Interviewer: What chemical problem does this site pose?

Designer: The target, neutrophil gelatinase-associated lipocalin, presents a pocket where aromatic rings lie among lysines and arginines, so a binder faces greasy surfaces and charges side by side. All structures and outcomes here come from a structure prediction model, not from measurement, and real binding may differ.

Interviewer: The target sequence is: MPLGLLWLGLSLLGALHTRAQDSTPSLIPAPPLFRVPLQPNFQPDQFQGKWYIVGLAGNAFKKEEQGQFKMYTTTYELKEDRSYNVTSTLLRDGRCVHWIRTFVPSSRPGQFTLGNIKGFPGVQSYTVQVATTNYNQFAMVYFKKVYKNQEYFKTTLYGRTKELTPQLKENFIHFAKSLGLTDEYILFPVPIDQCIDDQ

The starting binder, a helical miniprotein of 83 residues, is: QSESLREMRRIHREFVRAGGSSAADLEAVLFARYFDPEELIQRAYAVIQALERQKRRNGGRLSAEDEQLLRRLKEILERLQQQ

Each trial edits the best binder so far, the template. What happens in trial 1, with Y34->A and D36->Q?

Designer: Y34 only grazes target F61. D36, in the loop after helix 2, rests against target W99 and Y126, hydrogen bonds to Y126 and forms a salt bridge with K154. The pair is predicted to be severely damaging. No reliable pose emerges, possibly because glutamine lacks the charge that pairs with K154.

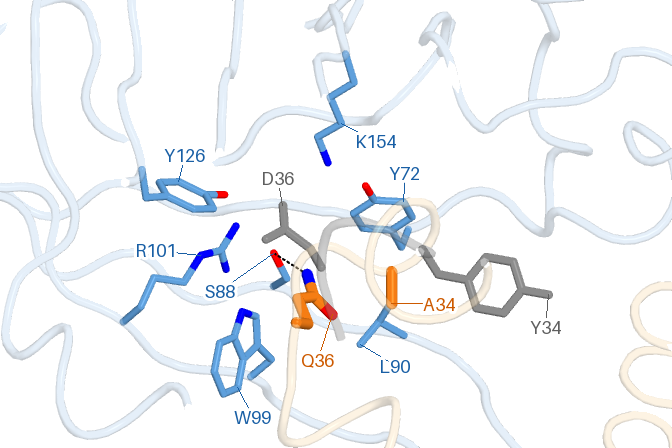
Binder edits D36->Q and Y34->A, with old side chains gray, new ones orange, and target residues including W99, Y126 and K154 blue. Throughout, dashed lines are the polar contacts of just the one model drawn; the text counts only contacts that most of the models share.

Interviewer: Trial 2 combines Q1->N, S4->Q, P37->G and I41->W. What do those positions touch?

Designer: Q1 has no steady partner, and S4 hydrogen bonds to target Q68. On helix 3, P37 meets target W99, and I41 meets L90 and R92. The result is inferior by the score, and its placement is uncertain. Glycine may loosen the helix, or tryptophan may crowd the interface.

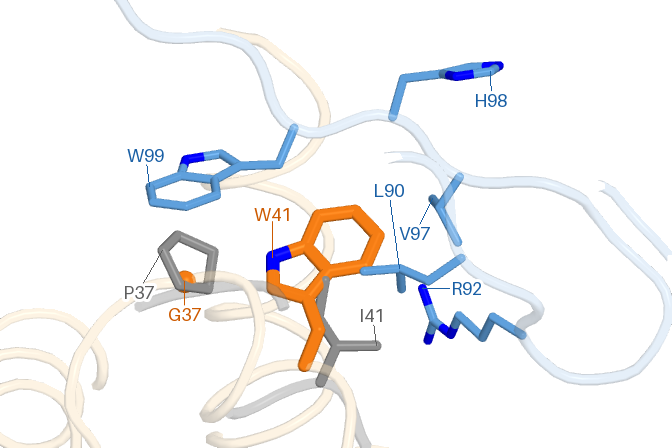
Binder edits I41->W and P37->G with target L90, R92 and W99.

Interviewer: And trial 3, with S4->N, E14->R, F35->L and Y45->W?

Designer: S4 bonds to target Q68, Y45 touches target R92 and D93, and E14 has no lasting contact. The loop residue F35 nestles among target Y126, F143, K144, K145, Y152, F153 and K154. The modelled interaction gets much weaker, leaving no dependable pose. Losing such an enclosed ring is a plausible cause, though it isn't isolated.

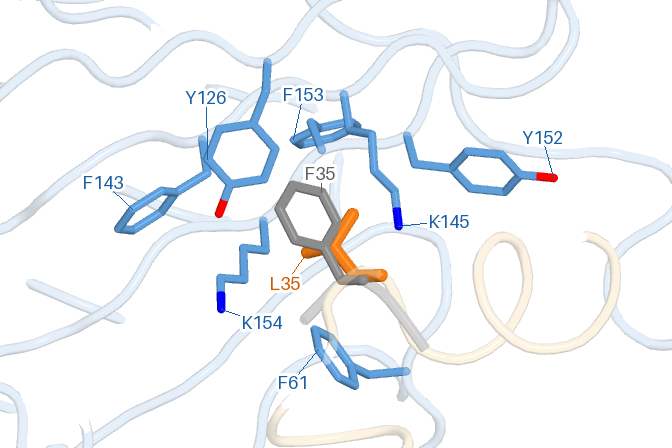
Binder edit F35->L with target Y126, F143 and Y152.

Interviewer: Trial 4 brings R17->P, F35->W, D36->S and Q81->I. How does it fare?

Designer: F35 occupies that aromatic pocket, D36 pairs with target K154, Q81 hydrogen bonds to target R92, and R17 has no steady partner. This set is far inferior by the score and cannot be placed confidently. A proline within helix 1, a larger ring and a lost charge could each contribute.

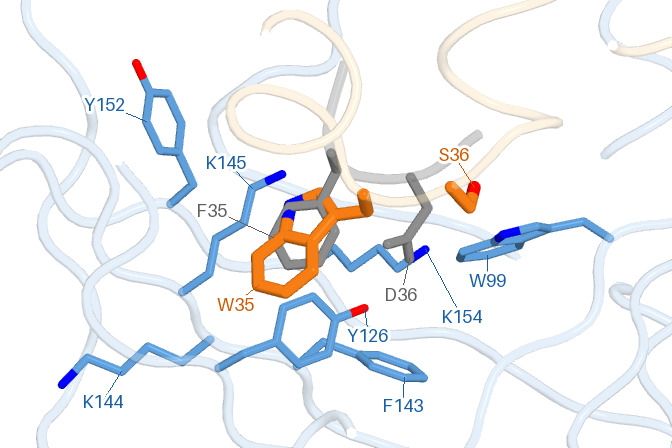
Binder edits F35->W and D36->S with target Y126, F143 and K154.

Interviewer: What about P37->K alone, in trial 5?

Designer: P37 begins helix 3, against target W99. The edit is predicted to be advantageous, and it enters the template. Lysine keeps the W99 contact, while binder E3, A32 and R33 gain contacts with target K62, K145 and Y152, respectively. Replacing the rigid proline may let the binder settle more closely.

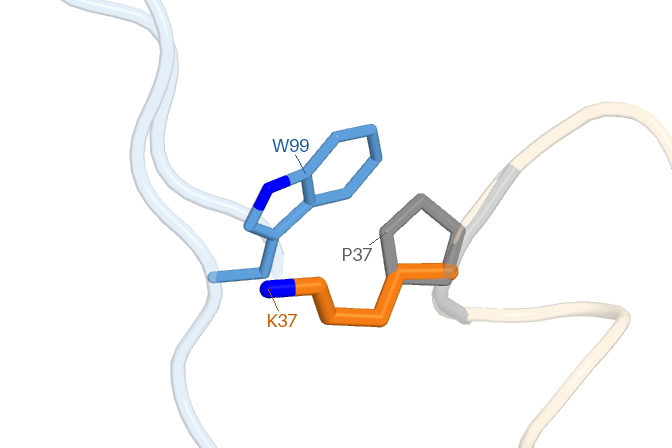
Binder edit P37->K with target W99.

Interviewer: Trial 6 makes S4->I, E27->L, I41->F and Y45->D. What follows?

Designer: Beforehand, S4 hydrogen bonds to target E65 and Q68, I41 lies against target L90 and R92, Y45 bonds to target D93, and E27 has no regular contact. The modelled interaction gets stronger, so all four edits carry forward. I4 lies against E65 and Q68, F41 meets R92 and W99, D45 just brushes R92, and L27 remains unengaged. The new ring may suit the tryptophan and arginine surfaces, but no single edit can take the credit.

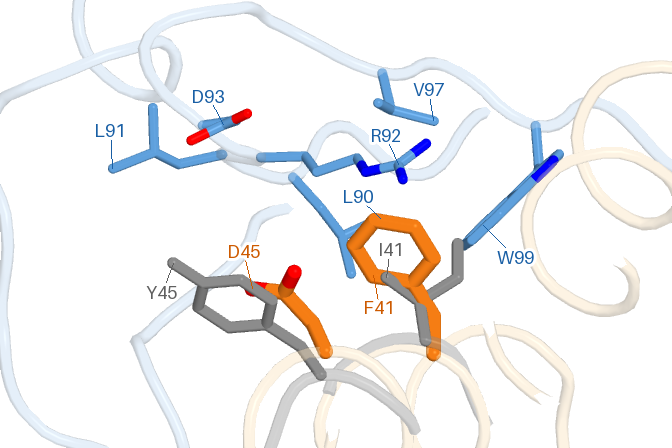
Binder edits I41->F and Y45->D with target R92, D93 and W99.

Interviewer: How about A32->P, E39->L, F41->M and L77->Q in trial 7?

Designer: A32 touches target Y147, F41 and L77 share target R92, and F41 also meets W99. E39 sits against target F61 and F69, bonding to Y72 and pairing with K154. The combination is predicted to be very damaging, with no trustworthy pose. Proline may distort helix 2, and leucine cannot replace a salt bridge.

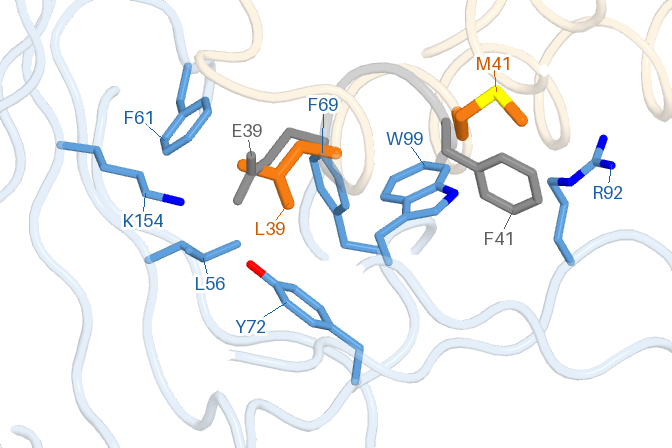
Binder edits E39->L and F41->M with target Y72, W99 and K154.

Interviewer: Trial 8 pairs E14->G with R33->V. Where do they sit?

Designer: E14, on helix 1, is near the like charge of target D22, and R33, on helix 2, skims target A60 and Y152. The modelled interaction gets weaker. Both replacements make only glancing contacts, and binder L80 loses a backbone hydrogen bond to target W99. The local contacts explain little, although glycine and valine are both poorer helix formers.

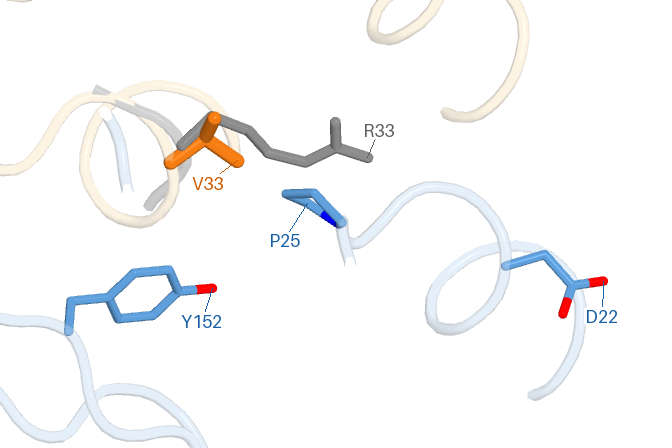
Binder edit R33->V with target D22, P25 and Y152.

Interviewer: What comes of trial 9, with I4->R, F35->W, A46->Q and Q49->R?

Designer: I4 rests on target E65 and Q68, F35 fills its pocket, and A46 and Q49 lightly touch target Q68 and D93, respectively. By the score, this variant is far inferior, and its pose is unresolved. Both designs carrying W35 fare badly, which suggests a size limit, though each has other edits.

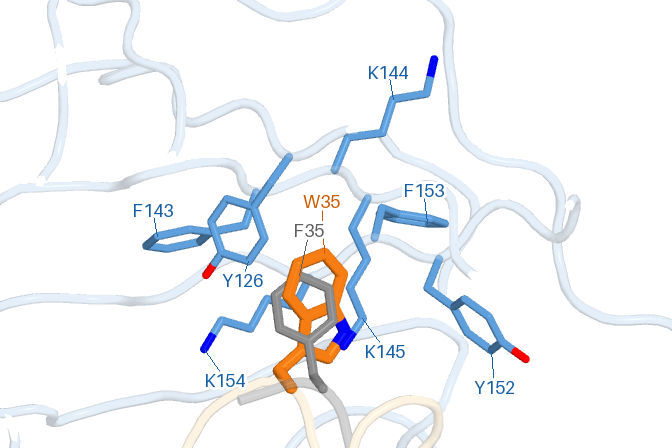
Binder edit F35->W with target Y126, F143 and Y152.

Interviewer: Trial 10 has I4->R, E38->D, F41->I and R43->M. What do the old residues do?

Designer: I4 and F41 sit as before. E38 lies against target Y72, L90 and W99, hydrogen bonds to S88 and pairs with R101. R43 covers target F61 and F69, bonds to the A60 backbone and pairs with E65. The modelled interaction becomes much weaker. R4 bonds to Q68, and I41 touches only L90. D38 keeps its polar partners but loses L90 and W99, while M43 retains only F69. Thinner packing and the missing E65 salt bridge probably add up.

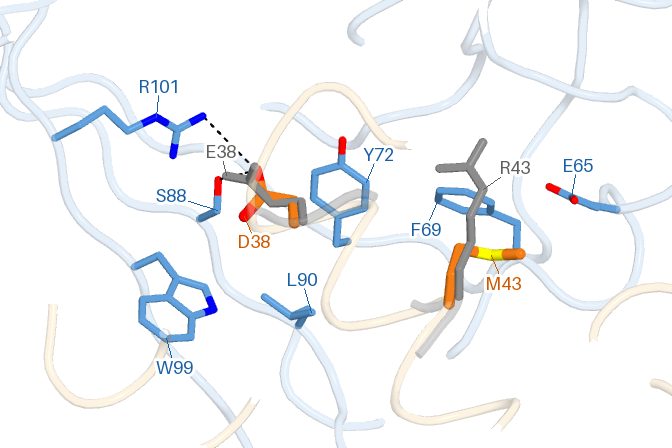
Binder edits E38->D and R43->M with target E65, F69, S88 and R101.

Interviewer: And E7->D with F35->V, in trial 11?

Designer: E7, on helix 1, forms a salt bridge with target K62, and F35 is in the aromatic pocket. These edits are predicted to be damaging. D7 keeps the bridge but sits near the negative target E65. V35 preserves the backbone bond to target K145 yet no longer reaches Y126 or F143, so it probably underfills the pocket.

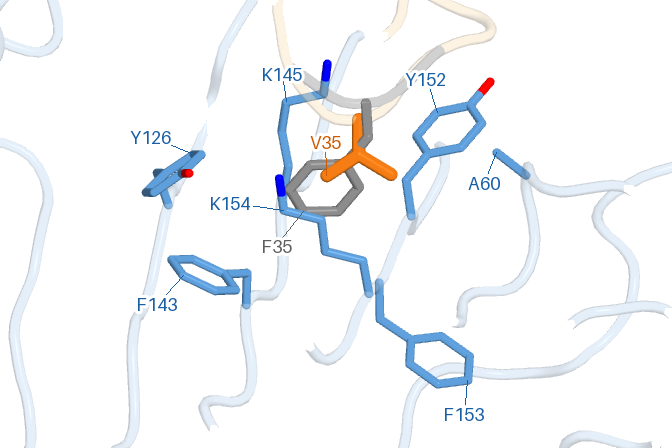
Binder edit F35->V with target Y126, F143 and K145.

Interviewer: Trial 12 introduces A32->E and L77->D. What is the effect?

Designer: A32 contacts target Y147, and L77, on helix 4, contacts target R92. The variant is inferior by the score, even though E32 adds contact with target Y152 and D77 forms a salt bridge with R92. Elsewhere, binder F31 loses target V123, and binder L80 its bond to W99. Those losses, or the cost of stripping water from the acids, may outweigh the gains.

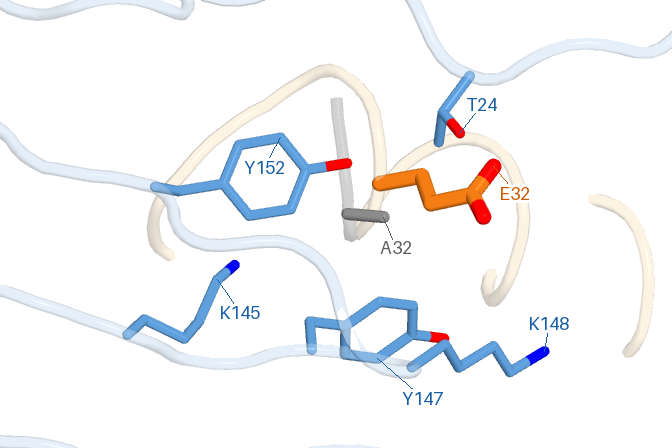
Binder edit A32->E with target Y147 and Y152.

Interviewer: What of V29->A, Y34->A, F41->N and Q81->N in trial 13?

Designer: V29 and Y34 have no steady partners here, F41 meets target R92 and W99, and Q81 touches target V97. The set is predicted to be tolerated, about level with the template, which stays. N41 lies against target L90 and W99, and both asparagines hydrogen bond to R92, perhaps compensating for the ring. This also hints that D36->Q is the costlier edit in trial 1.

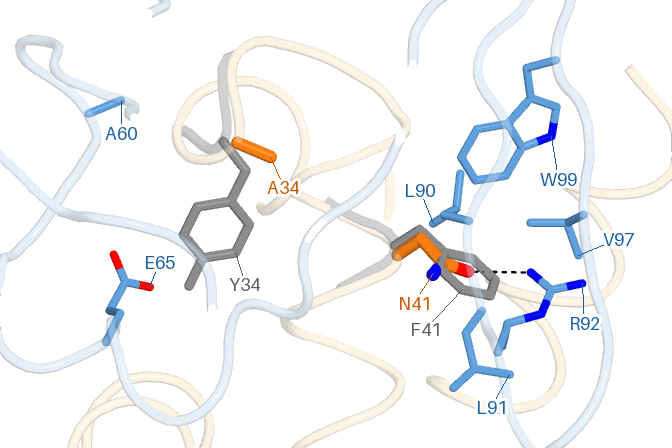
Binder edits F41->N and Y34->A with target L90, R92 and W99.

Interviewer: Trial 14 makes E3->Y and E39->D. How does that compare?

Designer: E3 touches target K62 and E64, pairing with the lysine. E39 contacts target F61, F69, Y72 and K154. The new design is superior by the score and becomes the template. Y3 spreads across target K62, E64 and E65, while D39 keeps F61 and the K154 salt bridge but gives up F69 and Y72. Binder F41 also gains target L90. Removing an acid beside two target glutamates may help, though either edit could be responsible.

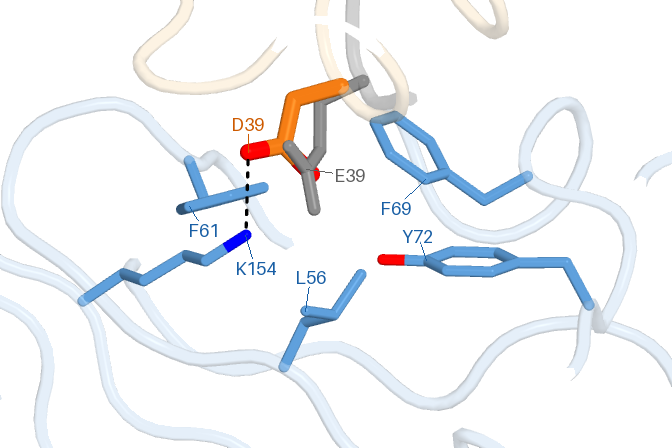
Binder edit E39->D with target F61, Y72 and K154.

Interviewer: What happens with A18->L and E38->Y in trial 15?

Designer: A18 has no stable contact, whereas E38 links target S88 and R101. The modelled interaction gets weaker. L18 stays unengaged. Y38 still lies against target Y72, L90 and W99 and hydrogen bonds to R101, but the salt bridge and S88 bond disappear, suggesting that this spot prefers a carboxylate.

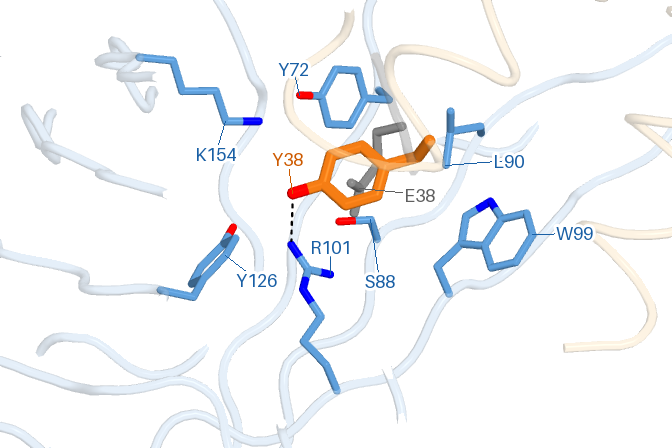
Binder edit E38->Y with target S88, W99 and R101.

Interviewer: And trial 16, with A28->E and F31->E?

Designer: On helix 2, A28 grazes target Y147, while F31 rests on target F120 and V123 and makes a backbone bond to K145. The pair is predicted to be tolerated, with no clear change, and isn't carried forward. E28 forms a salt bridge with target K148, and E31 hydrogen bonds to Y147. These polar contacts may offset the lost aromatic packing.

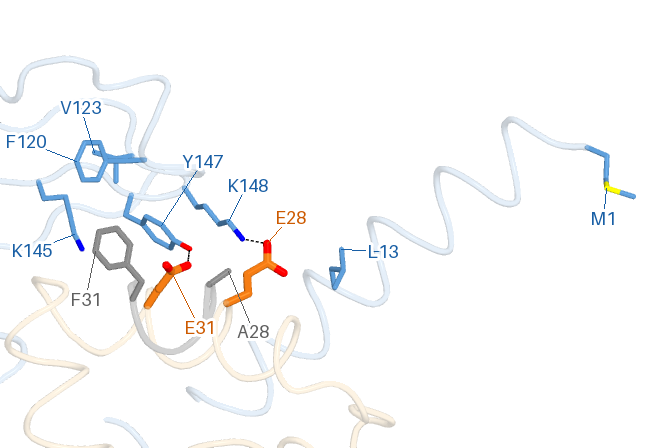
Binder edits F31->E and A28->E with target F120, V123, Y147 and K148.

Interviewer: Which design is best overall?

Designer: The template from trial 14, which is far superior to the start by the score and has a confidently predicted interface. It carries E3->Y, S4->I, E27->L, P37->K, E39->D, I41->F and Y45->D.

Its sequence is: QSYILREMRRIHREFVRAGGSSAADLLAVLFARYFDKEDLFQRADAVIQALERQKRRNGGRLSAEDEQLLRRLKEILERLQQQ

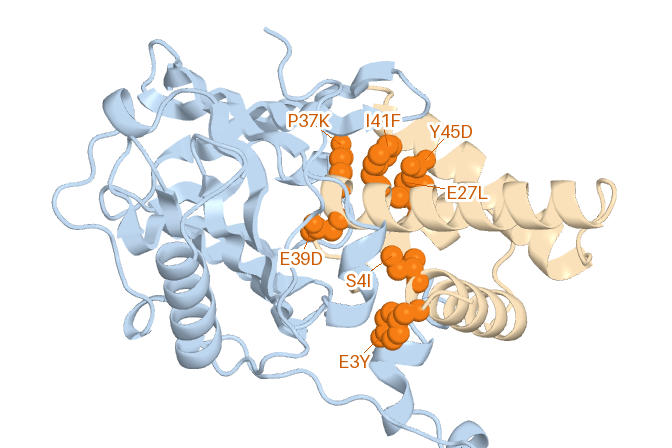
The final complex, with the target pale blue, the binder pale orange and side chains that differ from the start as orange spheres.

Interviewer: So what does this target want from a binder?

Designer: The predictions favor an interface centred on the binder's middle loop and helix 3, with phenylalanine at 35 filling the aromatic pocket and acids beside it. Binder D36 and an acid at 39 pair with target K154. Glutamate at 38 pairs with target R101 and is long enough to pack as well. Binder R43 combines aromatic contacts with a salt bridge to target E65.

Around that core, they favor lysine over proline at 37, the only edit made alone. Binder Y3, I4 and F41 belong to advantageous combinations, although 41, like 31, can take a polar residue that finds a hydrogen bond. Judging from grouped edits, the predictions argue against resizing F35, neutralizing the central acids, or putting proline or glycine within helices. They also give no automatic reward for an extra salt bridge at the rim when other contacts are lost.